Q: What are the two sequences?

A: The target is the iron-sulfur cluster insertion protein ErpA from Clostridiaceae: MDFIKISDLAYDEFKKFLTENKITYPAIRIYLEGMSCHGPCFNISADSKTENDLIQRVKDIDFIVNKDLFIQFSGFIFLCGSENGLGGFTIEPVFKPDIPSNCGSCHGCEN

The starting design is a 76-residue minibinder: SRRLRVPFTFDLERDGEPTDDTELYVAAIAITRRLLAEAARGNRERAYRRAFERAERRIRRELGVRITFRYRFVRN

A model of the two together, with the target as the first chain:
């Protein structure tokens, strides 16, 4: 069992992206960028594993995630643009806690 | 609403030493989430405490690791 779910299509598209941007050797960290009314927002960065991380190798890419973040969301689904219909990569949590209809105190993860 | 939320985390030890073995963490959370889902039906702190205790015993038995939970109860 793995903490990231990624299709061969999404992997190939992501690998191409890394190659085109000359990102050759980093591990790829999944991190929580913020919370929105639509749920958590995740992003990626080049980083190195620490003792507080879990690591998973998918073919030629190492993915890392903080242990507490994994425990909070139980895993991550990595999608490419053709899979999500949005024109870019997205990451969704496996576990989505119920959110009451009170959205008045949402914190944006927007730019 | 009076629904309990139970944020939690844990650490694993194998043979008395901390471990960051991904497969153990993935298996441990799967067991824990299943038992917590059963406890959620009752929406009571006691049911959640028993679920964490059952998760600890099951993880020790099935995975051979010691798990130390840290959790708190939050009401909305």
């Amino acid at each position: 069992m793995d903490f990231i779910k990624i299709s061969d299509l999404a992997y190939d598209e992501f690998k191409k992206f890394l190659t085109e941007n000359k990102i050759t050797y980093p591990a790829i960290r999944i991190y929580l960028e913020g919370m929105s009314c639509h749920g958590p927002c995740f992003n990626i960065s080049a980083d190195s594993k620490t003792e507080n991380d879990l690591i998973q190798r998918v073919k030629d890419i190492d993915f890392i995630v903080n242990k507490d973040l994994f425990i909070q969301f139980s895993g991550f689904i990595f999608l490419c643009g053709s899979e999500n219909g949005l024109g870019g990569f997205t990451i969704e949590p496996v576990f989505k806690p119920d959110i009451p209809s009170n959205c008045g105190s949402c914190h944006g993860c927007e730019n | 609403s009076r629904r309990l939320r139970v944020p939690f985390t844990f650490d694993l030890e194998r043979d008395g030493e901390p471990t960051d073995d991904t497969e153990l963490y993935v298996a441990a959370i799967a067991i824990t989430r299943r038992l917590l889902a059963e406890a959620a039906r009752g929406n009571r702190e006691r049911a959640y405490r028993r679920a964490f205790e059952r998760a600890e015993r099951r993880i020790r038995r099935e995975l051979g690791v010691r798990i130390t939970f840290r959790y708190r109860f939050v009401r909305n």

Q: Where does the binder sit?

A: Its first helix lies against the target's N-terminus, the strand around Leu54 and a helical stretch from Lys67 to Gln72. Its second strand also meets that stretch. All structures and binding effects here are predictions from modelled interfaces, not measurements.

Q: What does replacing binder Val26 with Met do?

A: Computed binding goes down sharply. Val26, on the first helix, rests against target Met1, Asp2 and Phe70, and the mutant cannot be placed reliably. A long, flexible side chain may suit this spot less than a compact, branched one.

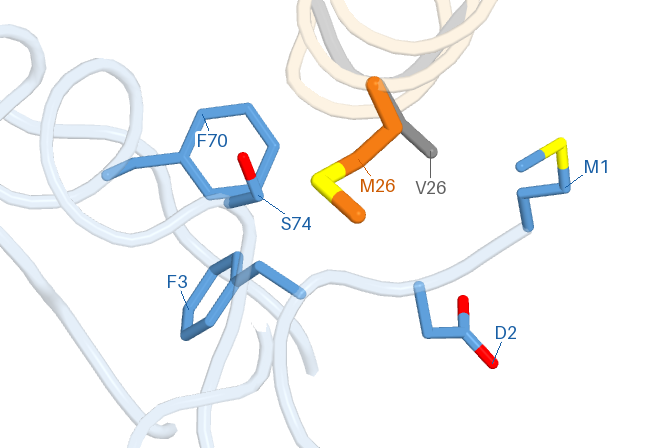
Val26 to Met is overlaid on the parent's pose near target Met1, Asp2, Phe3 and Phe70, with the old side chain gray, the new one orange and target residues blue. Each close-up shows one of several predicted models, with close polar atoms joined by dashes; a bond that most other predictions lack is treated as absent in the text.

Q: How about Ile29 to Trp with Arg33 to Trp?

A: This mutant is predicted to bind much worse. On the same helix, Ile29 touches target Phe70 and Ile71. Arg33 hydrogen-bonds to Ser74 and the backbone of Ile71 and Gln72, and leans on Phe95. No dependable pose emerges. Two bulky rings may crowd the site, though either could be responsible.

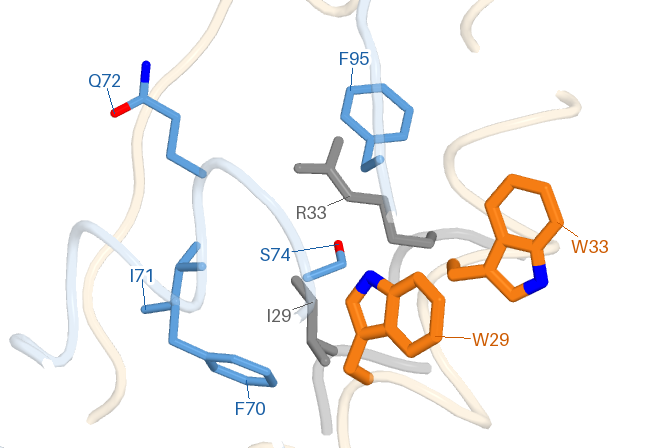
Ile29 to Trp and Arg33 to Trp are overlaid on the parent's pose near target Phe70, Ile71, Ser74 and Phe95.

Q: And Arg3 to Asn with Tyr25 to His?

A: Predicted binding is greatly reduced, and the docking becomes uncertain. Arg3, on the first strand, only grazes target Asp98, while Tyr25 on the helix lies against target Leu54, Lys67 and Ile71. The smaller, more polar histidine may cover that largely nonpolar surface poorly, but its effect is not isolated.

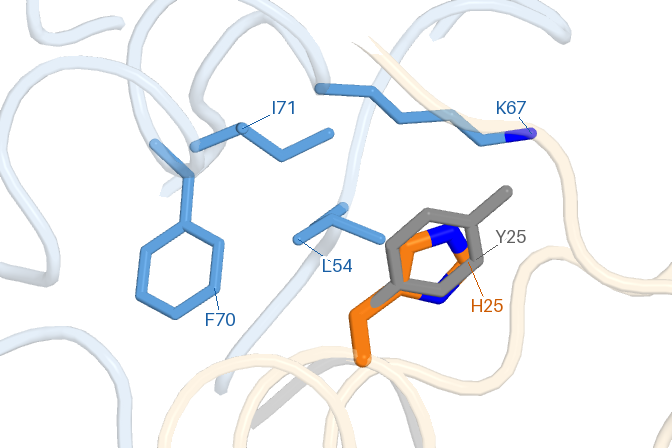
Tyr25 to His is overlaid on the parent's pose near target Leu54, Lys67 and Ile71.

Q: What happens with Phe10 to Ser?

A: Computed binding drops steeply. Phe10, on the second strand, sets its ring against target Ile71. Serine offers almost no nonpolar surface, which may be why no convincing complex forms.

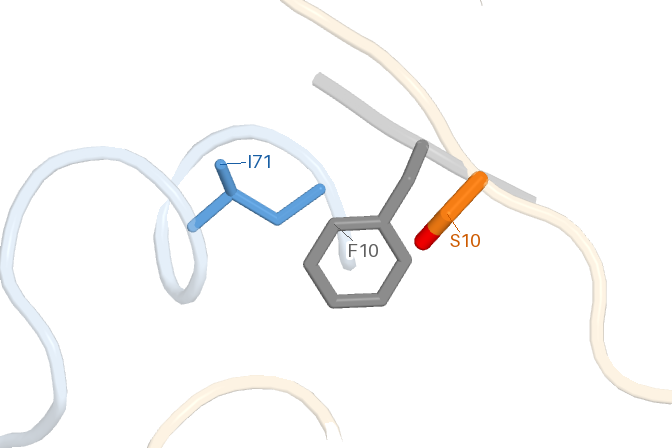
Phe10 to Ser is shown beside target Ile71.

Q: What about Arg44 to Ser?

A: Predicted binding is greatly improved. Neither residue at this binder loop position makes lasting contact with the target, so the contacts do not explain the gain. The mutant becomes the parent sequence.

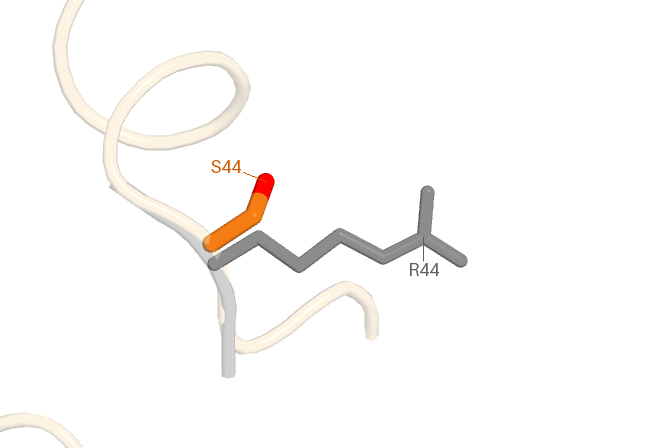
Arg44 to Ser is shown with no target residue close enough to draw.

Q: How does Asp20 to Thr with Ile29 to Asn fare?

A: It is predicted to bind better. In the loop before the first helix, Asp20 forms a salt bridge with target Lys49; Thr20 instead touches Asn52 and hydrogen-bonds to the backbone of Asp53. Asn29 gives up target Ile71, keeps Phe70 and adds a hydrogen bond to Ser74.

Elsewhere, binder Asp11 gains a salt bridge to target Lys67, although binder Arg70 also brings a like charge near that lysine. Short polar groups seem to suit both positions, but neither replacement can be credited alone. Both enter the parent sequence.

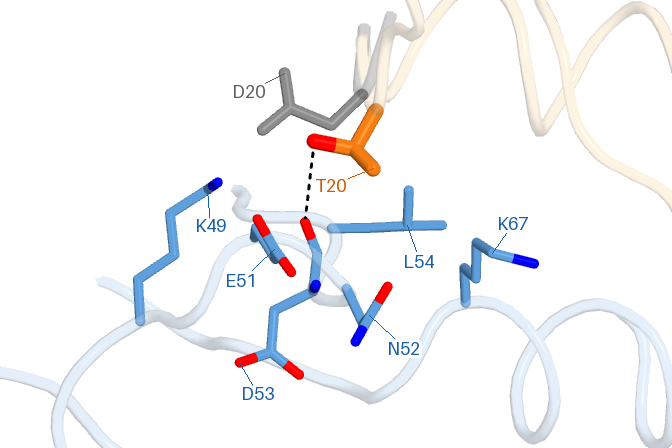
Asp20 to Thr is shown near target Lys49, Asn52 and Asp53.

Q: What comes of Tyr25 to Arg with Val26 to Lys?

A: Computed binding falls a long way, with no trustworthy pose. The original pair covers a patch that includes target Met1, Leu54, Phe70 and Ile71. Two positive charges would probably be costly to bury there, especially beside target Lys67.

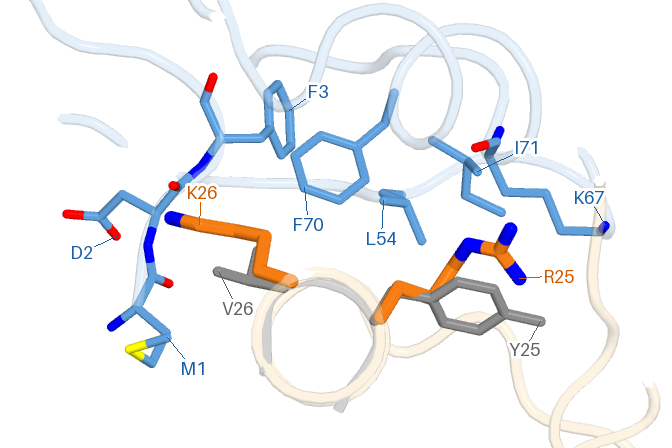
Tyr25 to Arg and Val26 to Lys are overlaid on the parent's pose near target Met1, Leu54, Lys67, Phe70 and Ile71.

Q: And Glu23 to Phe with Asn29 to Leu?

A: The mutant is predicted to bind far worse, and its position is unresolved. Glu23, on the first helix, only brushes target Met1. Leucine cannot make Asn29's hydrogen bond to target Ser74, but the earlier Ile29 docks without it, so side-chain shape or the new phenylalanine may also matter.

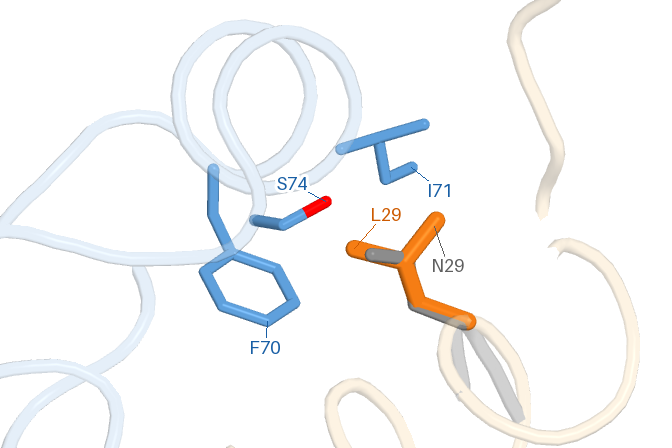
Asn29 to Leu is overlaid on the parent's pose near target Phe70, Ile71 and Ser74.

Q: What about Thr9 to Arg with Arg33 to Asn?

A: Predicted binding is much reduced, again without a reliable placement. Thr9, on the second strand, hydrogen-bonds to target Asp68. Arginine could pair with that acid but may be too long, while Asn33 is probably too short to span target Ile71, Gln72 and Ser74.

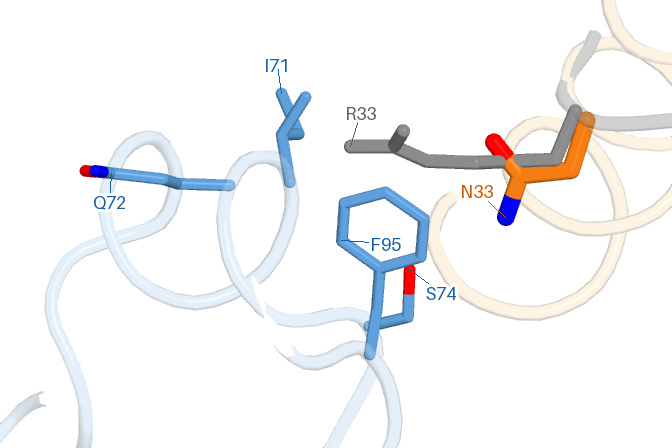
Arg33 to Asn is overlaid on the parent's pose near target Ile71, Gln72, Ser74 and Phe95.

Q: What does Val26 to Met do alongside Arg33 to Tyr?

A: Computed binding goes down heavily, and the binder shifts. Met26 keeps valine's partners and adds target Phe3. Tyr33 retains the backbone hydrogen bonds and the Phe95 contact but loses target Ser74. Met26 alone is already unfavorable in the starting design, so tyrosine's share is unclear.

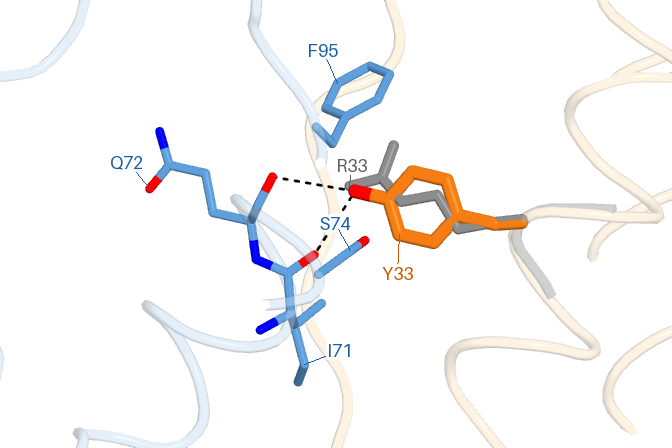
Arg33 to Tyr is shown near target Ile71, Gln72, Ser74 and Phe95.

Q: How about Asp11 to Glu with Thr22 to Ile?

A: Predicted binding is strongly reduced, and no clear pose remains. Thr22, early in the helix, touches target Phe3 and hydrogen-bonds to the backbone of Ile55; isoleucine has no hydroxyl for that bond. Glutamate keeps Asp11's charge, but its extra length may disturb the bridge to target Lys67.

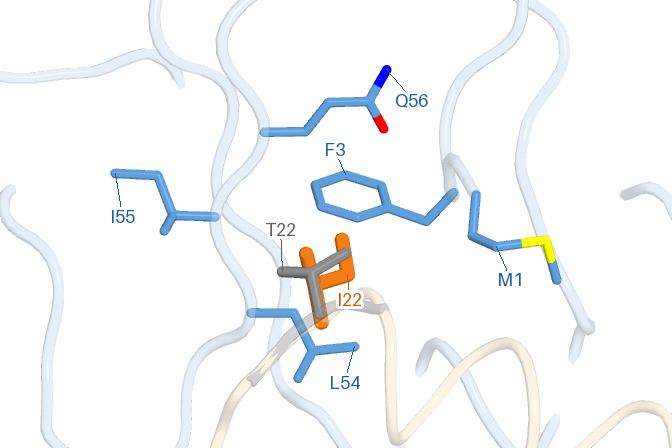
Thr22 to Ile is overlaid on the parent's pose near target Phe3, Leu54 and Ile55.

Q: What happens with Phe10 to Gln?

A: It is predicted to bind much worse. Gln10 still touches target Ile71, but the backbone hydrogen bond that Phe10 now makes to target Lys67 is gone. Binder Thr9 also loses its bond to Asp68, and binder Arg3 a salt bridge to Asp98. The ring may help seat the whole strand.

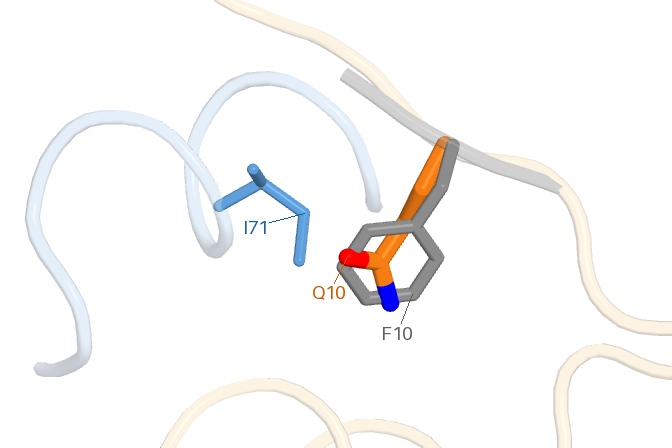
Phe10 to Gln is shown beside target Ile71.

Q: And Phe10 to Val?

A: Computed binding goes down sharply, leaving the docking in doubt. Valine is nonpolar and suits strands, but is probably too small to cover target Ile71 as the ring does.

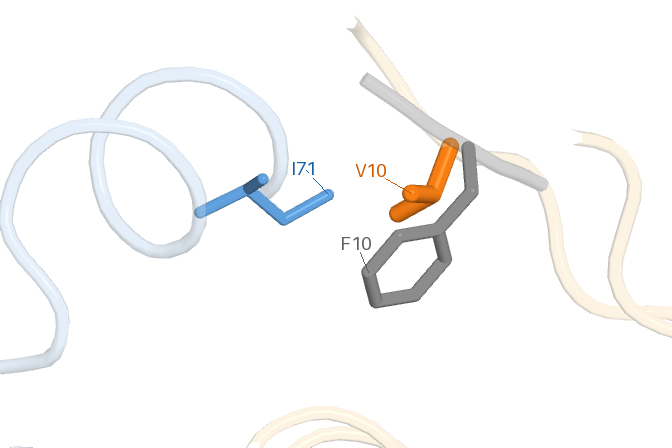
Phe10 to Val is overlaid on the parent's pose beside target Ile71.

Q: What about Phe10 to Pro?

A: Predicted binding is far lower. The binder docks differently, with Pro10 touching target Val94 and its backbone bonding to Lys5, in place of Ile71 and Lys67. Proline lacks both the aromatic ring and a backbone NH, and may distort the strand.

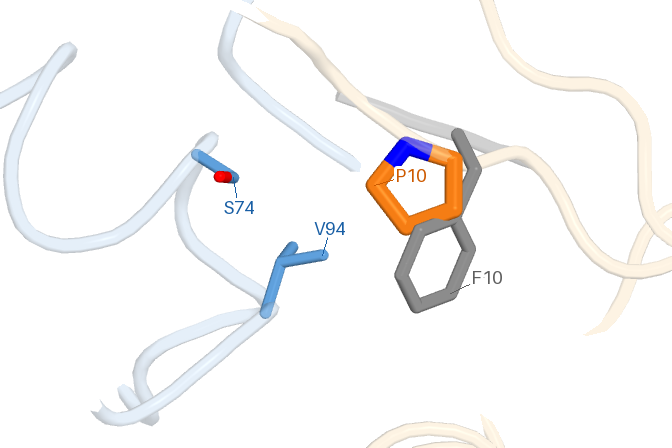
Phe10 to Pro is shown near target Ser74 and Val94, with the old binder overlaid on the new pose.

Q: How does Thr9 to Leu with Val26 to Gln fare?

A: The mutant is predicted to bind far worse, in another orientation. Leu9 leaves target Asp68 for Met1 and Phe70, normally Val26's partners. Gln26 moves to target Val94 and Lys96 and bonds to the backbone of Pro93. Swapping polar and nonpolar character at both positions may undermine the original fit.

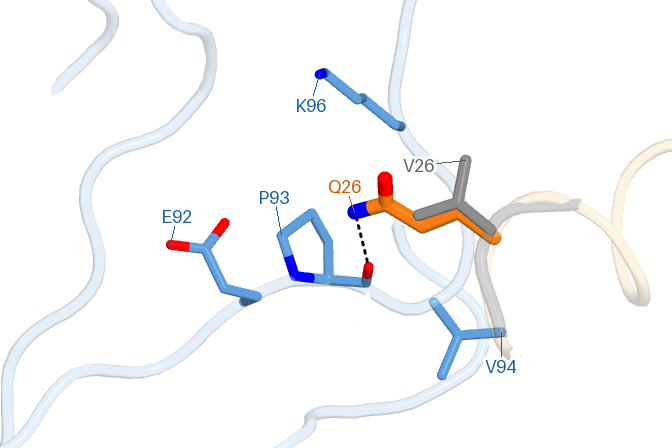
Val26 to Gln is shown near target Pro93, Val94 and Lys96, with the old binder overlaid on the new pose.

Q: And Val26 to Ile with Thr32 to Val?

A: Computed binding goes up. Ile26 keeps target Met1, Asp2 and Phe70 and reaches Phe3. Met26 also reaches Phe3, so isoleucine's branched shape may matter more than that contact. Position 32, on the same helix, has no persistent target contact either way, though an indirect contribution is possible. Both replacements are kept.

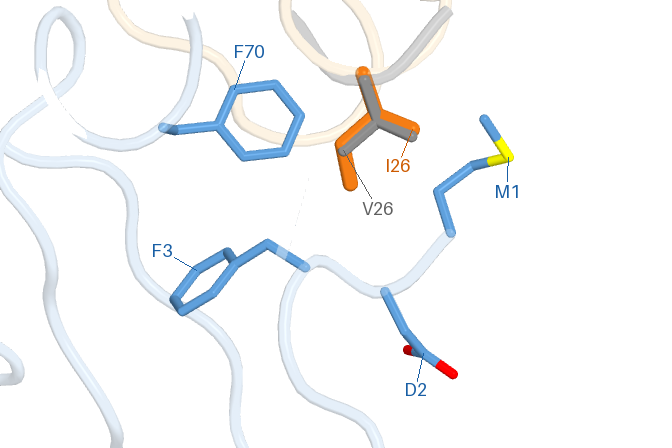
Val26 to Ile is shown near target Met1, Asp2, Phe3 and Phe70.

Q: Which design is best overall?

A: The one with Thr20, Ile26, Asn29, Val32 and Ser44. It has a confidently modelled interface and is predicted to bind far better than the start: SRRLRVPFTFDLERDGEPTTDTELYIAANAIVRRLLAEAARGNSERAYRRAFERAERRIRRELGVRITFRYRFVRN

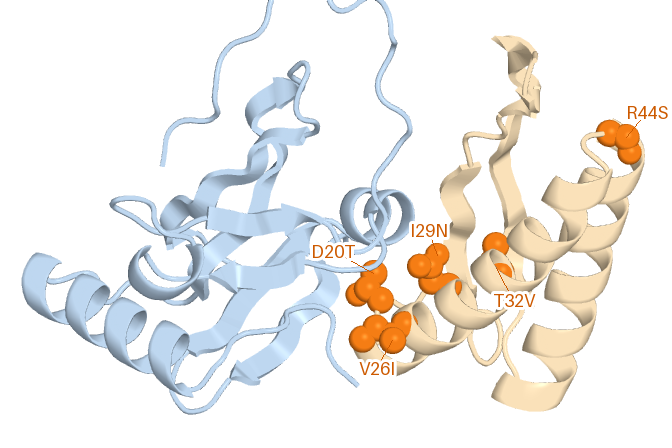
The final complex is shown with the target pale blue, the binder pale orange and the changed side chains as orange spheres.

Q: What does this target want from a binder?

A: The predictions favor a nonpolar center: binder Phe8, Phe10 and Tyr25 around target Ile71, and a compact, branched residue at 26 against Met1, Phe3 and Phe70. Around it they favor polar groups of matching length: binder Thr9 for Asp68, Asp11 for Lys67, Thr22 for the Ile55 backbone, Asn29 for Ser74, and Arg33 for Ser74 and the Ile71 and Gln72 backbone. They also favor Thr20 beside target Asn52 and, away from the interface, Ser44.

The predictions most clearly disfavor Met26 and exchanging Phe10 for a small or polar residue. Paired replacements also suggest avoiding charges at 25 and 26, tryptophans at 29 and 33, and losing the hydroxyls at 9 and 22.